Client: A tyrosine stands out among the aliphatic side chains on one helical face of my target, a phasin family protein from Ectothiorhodospiraceae.

The target sequence is: MMNSDTVNQFQSQIESTIAGPARAYASLVLDHFEQLTNLQLETVKGYTETGLKQTRAALDVKGPSDVQAYVESQQKVAKELGERVKNDVEKVTALNQTFAQNVQKVTQDSAQSVSKATQEGARKATQAAAKTQ

My starting 65-residue minibinder is: SSSLEGLSSSKQRRILRASASAISSMISIYQRAKENGDDDEDEIEKEVAKVPNASWAEMLRIIKD

Consultant: That is the target's Y47, and both binder helices lie against it. All structures and binding effects here are computed estimates, untested by experiment.

Client: Does editing the binder with S19E/L60Y damage the interface?

Consultant: Yes, predicted binding suffers badly, with no reliable placement. In helix 1, S19 hydrogen-bonds to target T48 beside Y47; in helix 2, L60 rests on target T55 and L59. Both replacements are larger, so crowding is plausible.

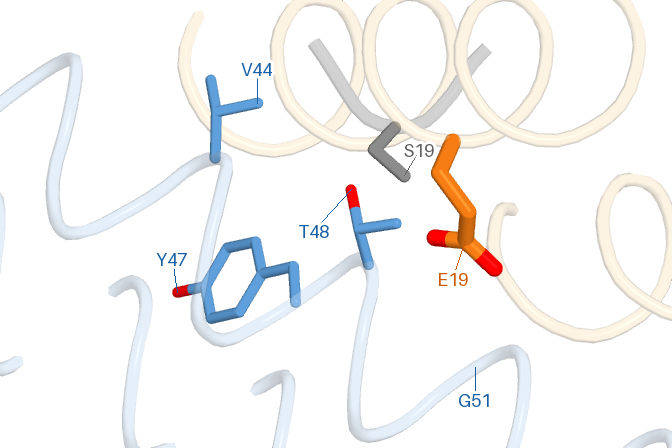
S19E near target Y47 and T48, with the old side chain gray, the new orange and target residues blue. Each close-up shows one of several predicted models, with close polar atoms joined by dashes; the text goes by what most predictions agree on, which may be fewer bonds.

Client: Is E45N/P52G likely to gain or lose affinity?

Consultant: Likely to lose it. N45 removes a negative charge near target E83, but G52 gives up proline's packing on target A78 and only grazes Y47. Lost nonpolar surface may outweigh the electrostatic relief.

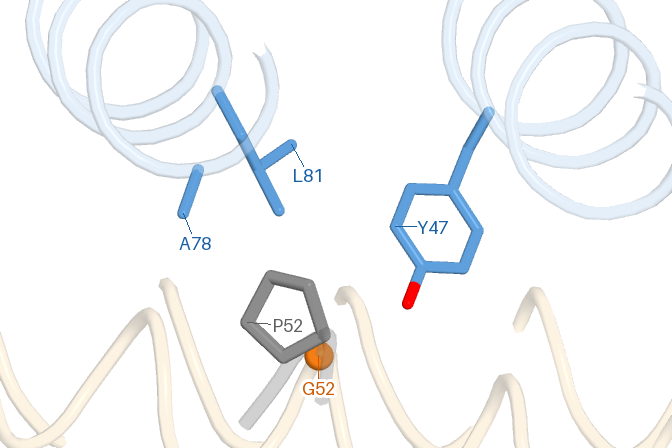
P52G beside target Y47, A78 and L81.

Client: Is I23Y/W56T an upgrade or a downgrade?

Consultant: A predicted upgrade, and the new running best. Y23 keeps isoleucine's contacts with target T43 and Y47, trades V44 for V85, and hydrogen-bonds to D88. T56 exchanges tryptophan's broad packing for a hydrogen bond to target Q74. Well-placed hydroxyls may repay the lost bulk, though neither edit is isolated.

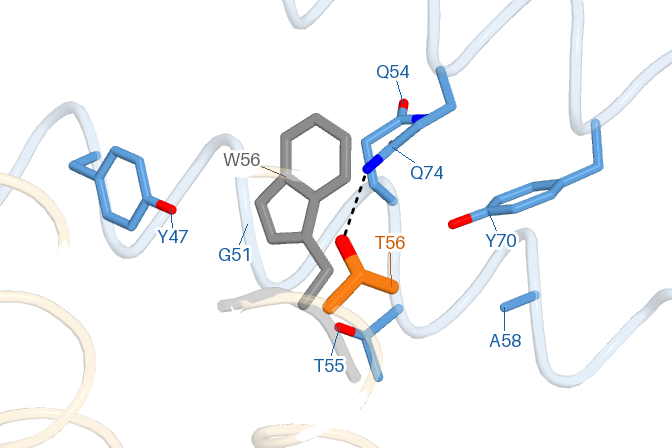
W56T near target Q54 and Q74.

Client: Should R17K/Y23N/M59I count as a downgrade from the running best?

Consultant: Yes, a large one, and the modeled binder never settles. R17 has no lasting target contact, while M59 lies on target G51 and T55. Asparagine is probably too short to replace Y23's packing and reach target D88.

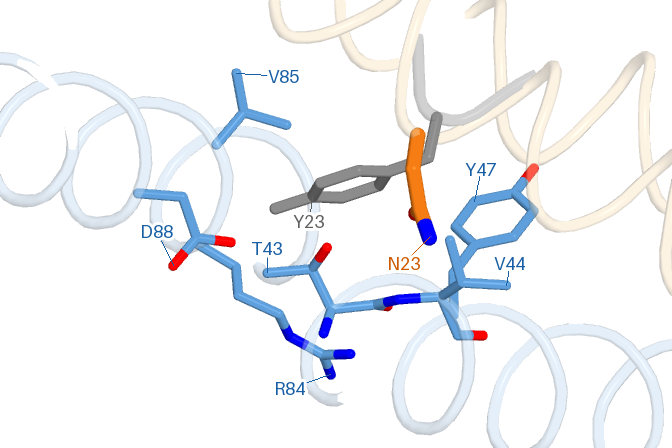
Y23N overlaid on the earlier pose, near target Y47 and D88.

Client: Is the binder worse after S19V/Y30F?

Consultant: Yes, it is expected to bind far worse, with no dependable arrangement. Both edits remove hydroxyls. S19's bonds to target T48, whereas Y30 simply packs against target V85, K86 and V89, making the serine the likelier loss.

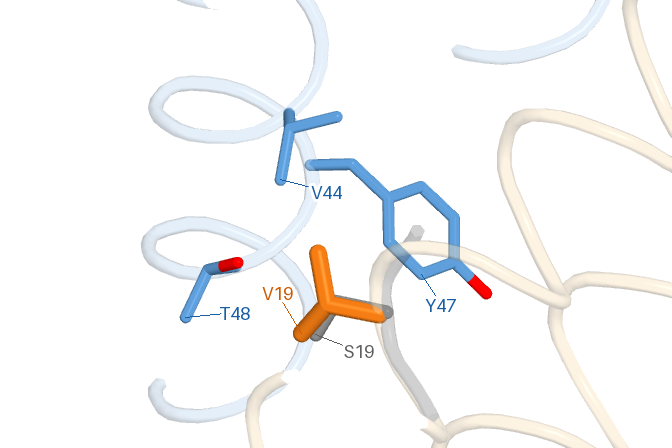
S19V overlaid on the earlier pose, beside target Y47 and T48.

Client: Would Y23P/Y30L strengthen the grip?

Consultant: No, the predicted grip weakens sharply and the placement becomes uncertain. Both aromatic rings facing target V85 disappear, along with the hydroxyl for target D88. Proline may also disrupt helix 1.

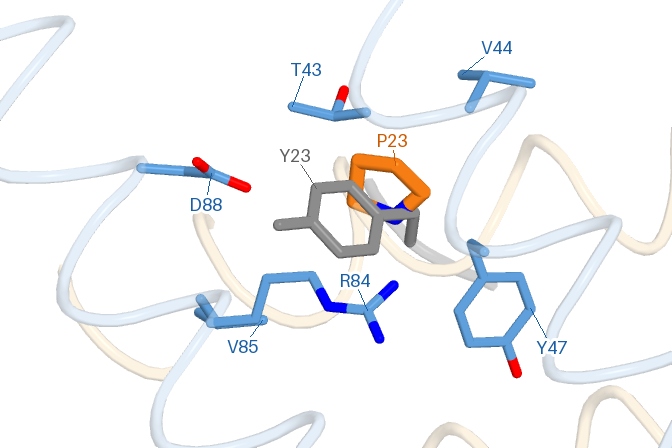
Y23P overlaid on the earlier pose, near target V85 and D88.

Client: Does A20L/Y23L damage the interface?

Consultant: Yes, binding likely suffers severely, and no trustworthy complex emerges. L20 adds bulk where alanine meets target V44. L23 stays hydrophobic but cannot hydrogen-bond to target D88, which may matter more.

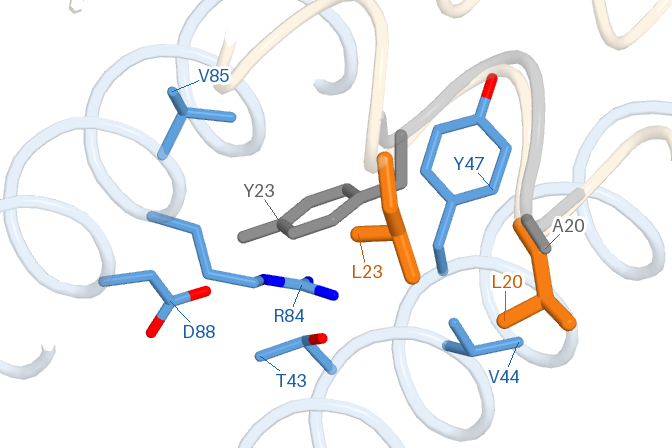
A20L/Y23L overlaid on the earlier pose, near target V44 and D88.

Client: Should E45F/S55M gain or lose affinity?

Consultant: It is predicted to gain, and becomes the running best. F45 removes the charge near target E83 and covers G82 and K86; glycine leaves room for a ring. M55 replaces a hydrogen bond to target Y47 with packing. Y23 also picks up target Q40 and V44.

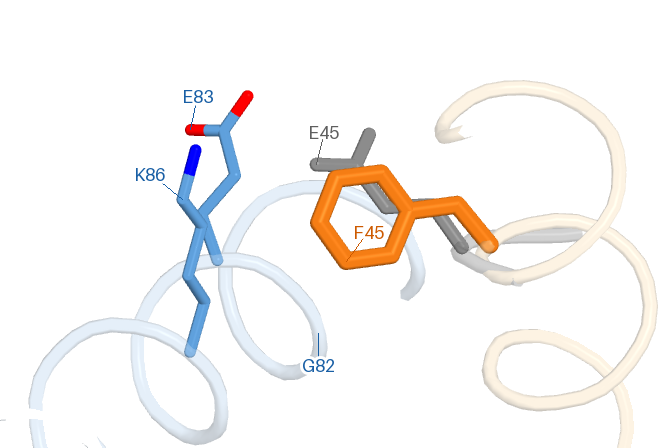
E45F beside target G82, E83 and K86.

Client: Is L4I/S19T/M59F a step up or down?

Consultant: Down, by prediction. I4, in the opening loop, still meets target L52, and T19 keeps the bond to target T48. F59 spreads from target G51 onto T48, L52 and T55, while binder A20 and Y23 leave target V44. The added bulk may shift helix 1.

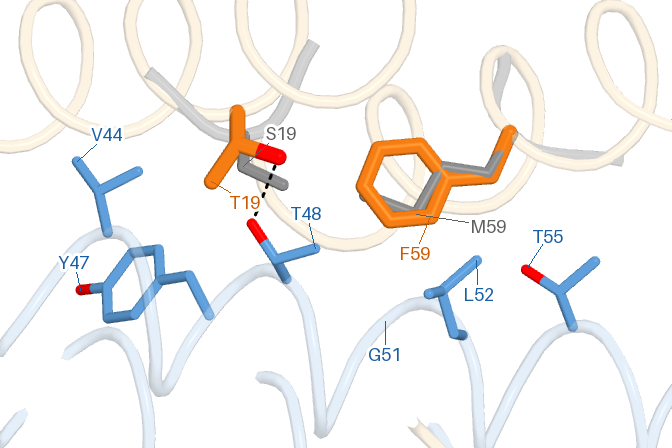
S19T/M59F near target T48, G51 and L52.

Client: Would you call S19Y/Y23F/N53L a downgrade?

Consultant: Yes, a steep predicted one, without a credible bound position. S19, Y23 and N53 hydrogen-bond to target T48, D88 and Q74, respectively. F23 and L53 cannot do so, and Y19 is probably too large for the serine's spot.

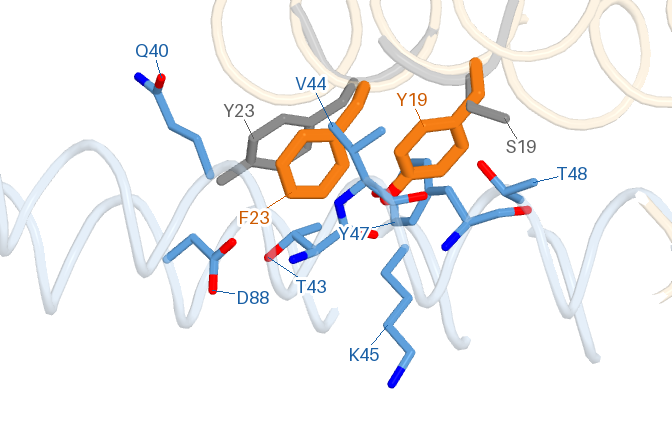
S19Y/Y23F overlaid on the earlier pose, near target T48 and D88.

Client: Is V48I/M55S a worse binder than the running best?

Consultant: Yes, it is modeled to bind worse. Binder V48 only brushes target G82, whereas I48 reaches V85, and S55 recovers its bond to target Y47. However, binder I15 loses target L52, and Y23 loses target Q40 and V44, perhaps outweighing those gains.

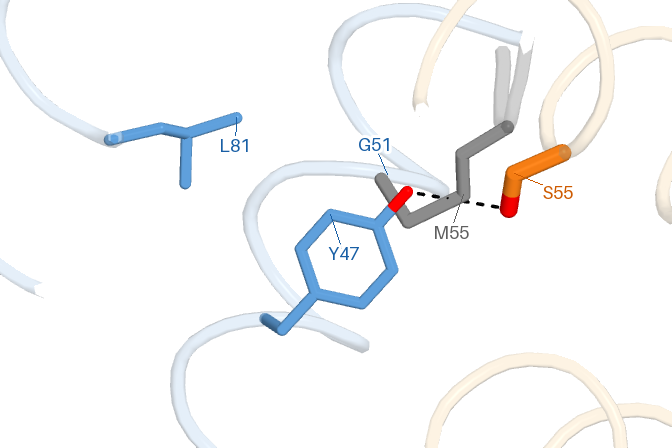
M55S beside target Y47, G51 and L81.

Client: Would Y30L/T56Q tighten the hold?

Consultant: No, the computed hold is much weaker. L30 keeps tyrosine's partners, while the longer Q56 moves its hydrogen bond from target Q74 to T55. Binder P52's backbone bond to Q74 also goes, as does M26's contact with target L81. Disturbing the bonds around Q74 may contribute.

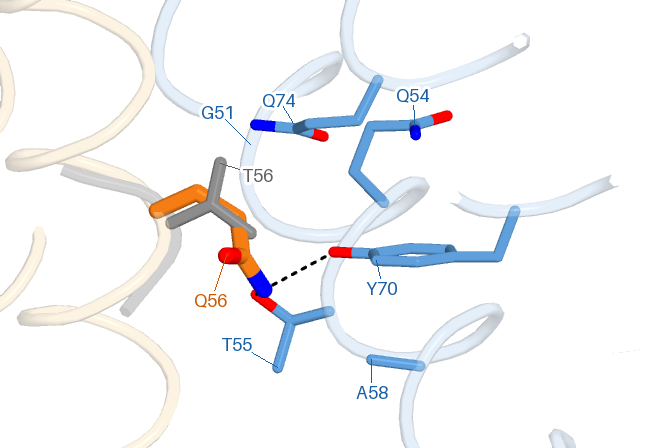
T56Q near target Q54, T55 and Q74.

Client: Does M26W/E41K harm the interface?

Consultant: Yes, predicted binding falls drastically, leaving no convincing fit. M26 nestles among target Y47, L81 and V85, where tryptophan may be too big. E41 skims target K86, which a lysine could repel.

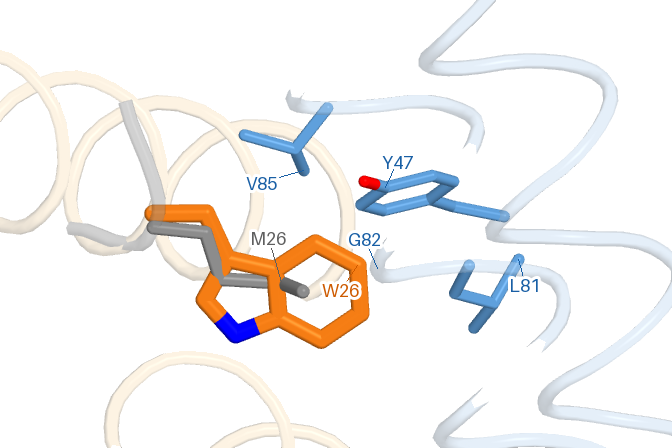
M26W near target Y47, L81 and V85.

Client: Is A20V/M26L likely to gain or lose affinity?

Consultant: Likely neither, and the running best stays. V20 still meets target V44, and L26 keeps all of methionine's partners. These positions seem to tolerate modest hydrophobic swaps.

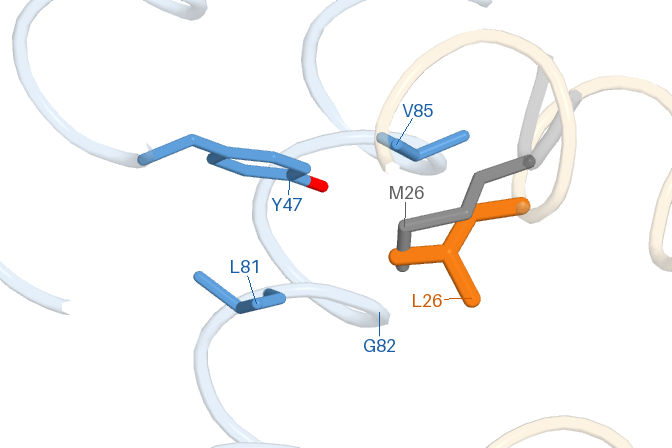
M26L near target Y47, L81 and V85.

Client: Is A20D/I63E an upgrade or a downgrade?

Consultant: A major predicted downgrade, with the docking left unresolved. A20 touches target V44 and I63 touches target T55. Short, charged side chains at these packing sites would probably pay a price for shedding water.

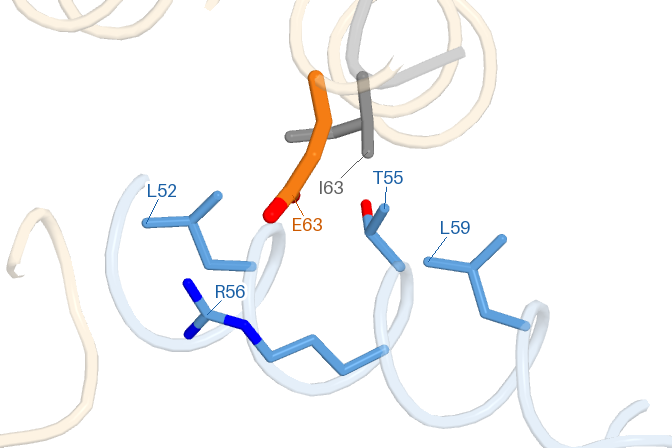
I63E near target T55, R56 and L59.

Client: Should L4N/E41Y be considered a downgrade?

Consultant: No, essentially a lateral move in the predictions, and it is not kept. N4 lets go of target L52, while Y41 lies against target K86. The binder also sits differently, so the contacts say little about either edit alone.

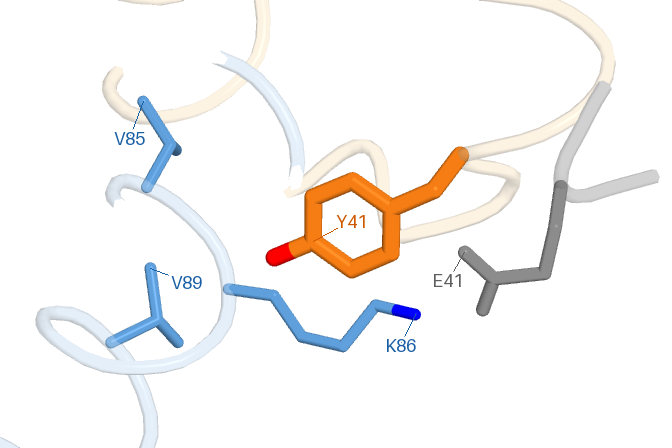
E41Y beside target V85, K86 and V89.

Client: Is the binder worse after A20R/P52F/M55S?

Consultant: No, it is predicted to bind better and becomes the running best. F52 keeps proline's packing on target A78 and L81 and extends over Y47, Q54, Q74 and V77, much of the patch W56 once covered. R20 retains target V44, presumably through its aliphatic stem, and S55 again bonds to target Y47. The ring is a plausible driver, but is not isolated.

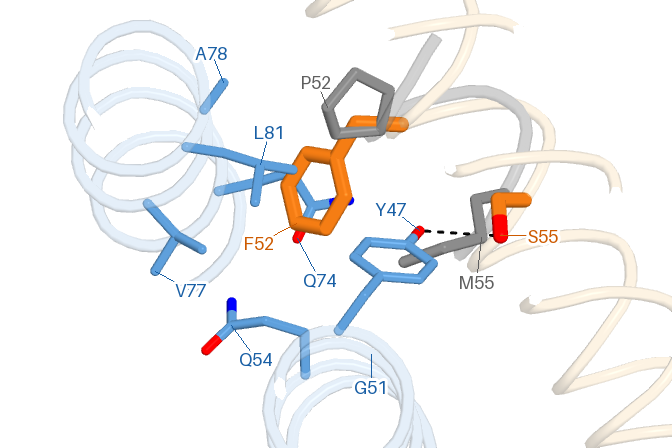
P52F/M55S near target Y47, Q74, V77 and L81.

Client: Would L16F/Y23E strengthen the grip?

Consultant: No, the expected grip weakens. L16 only grazes target T48, whereas F16 packs on target V44. E23 hydrogen-bonds to target T43 but gives up Y47, V85 and D88. An acid seems a poor substitute for a ring beside that aspartate.

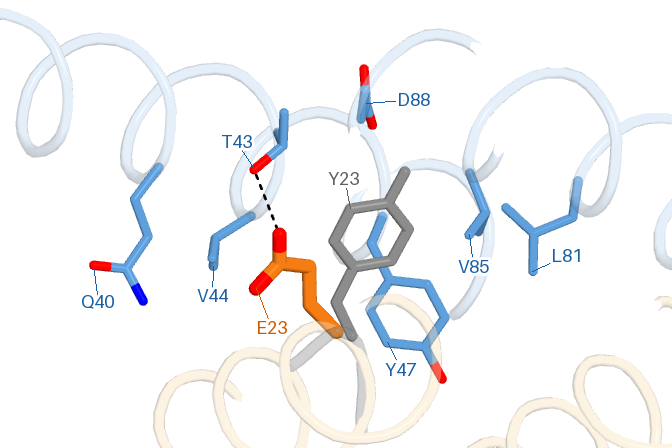
Y23E near target T43, Y47 and D88.

Client: Which mutant is best overall?

Consultant: The one carrying A20R/I23Y/E45F/P52F/W56T, with position 55 back to serine. It is predicted to bind far better than the start, with a confidently modeled interface.

Its sequence is: SSSLEGLSSSKQRRILRASRSAYSSMISIYQRAKENGDDDEDEIFKEVAKVFNASTAEMLRIIKD

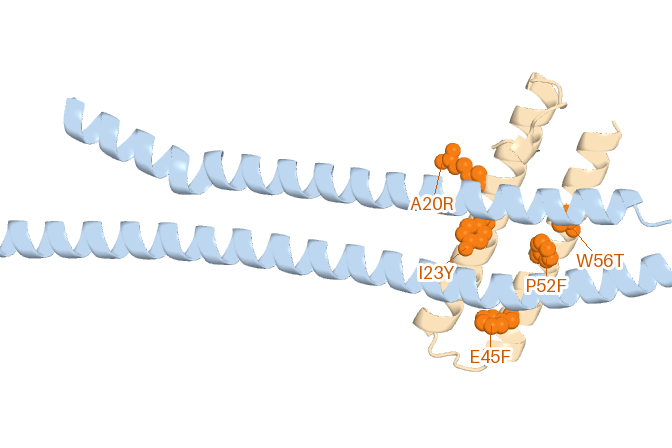
The final complex, with the target pale blue, the binder pale orange and side chains that differ from the start as orange spheres.

Client: What does this target want from a binder?

Consultant: The predictions favor surrounding target Y47 with packing, edged by hydrogen bonds. In binder helix 1, that means a small serine at 19 for target T48, tyrosine at 23 reaching target D88, methionine or leucine at 26, and tyrosine at 30 over target V85 and V89. In helix 2, they favor phenylalanine at 45 over target G82 and at 52 over A78 and L81, serine or methionine at 55 against target Y47, and N53 and T56 bonding to target Q74. Binder M59 and L60 cover the end around target T55.

They disfavor replacing Y23, enlarging S19, tryptophan at 26, glycine at 52, glutamine at 56, and acids at 20 or 63. Every mutant combines edits, so these single-position preferences remain inferences.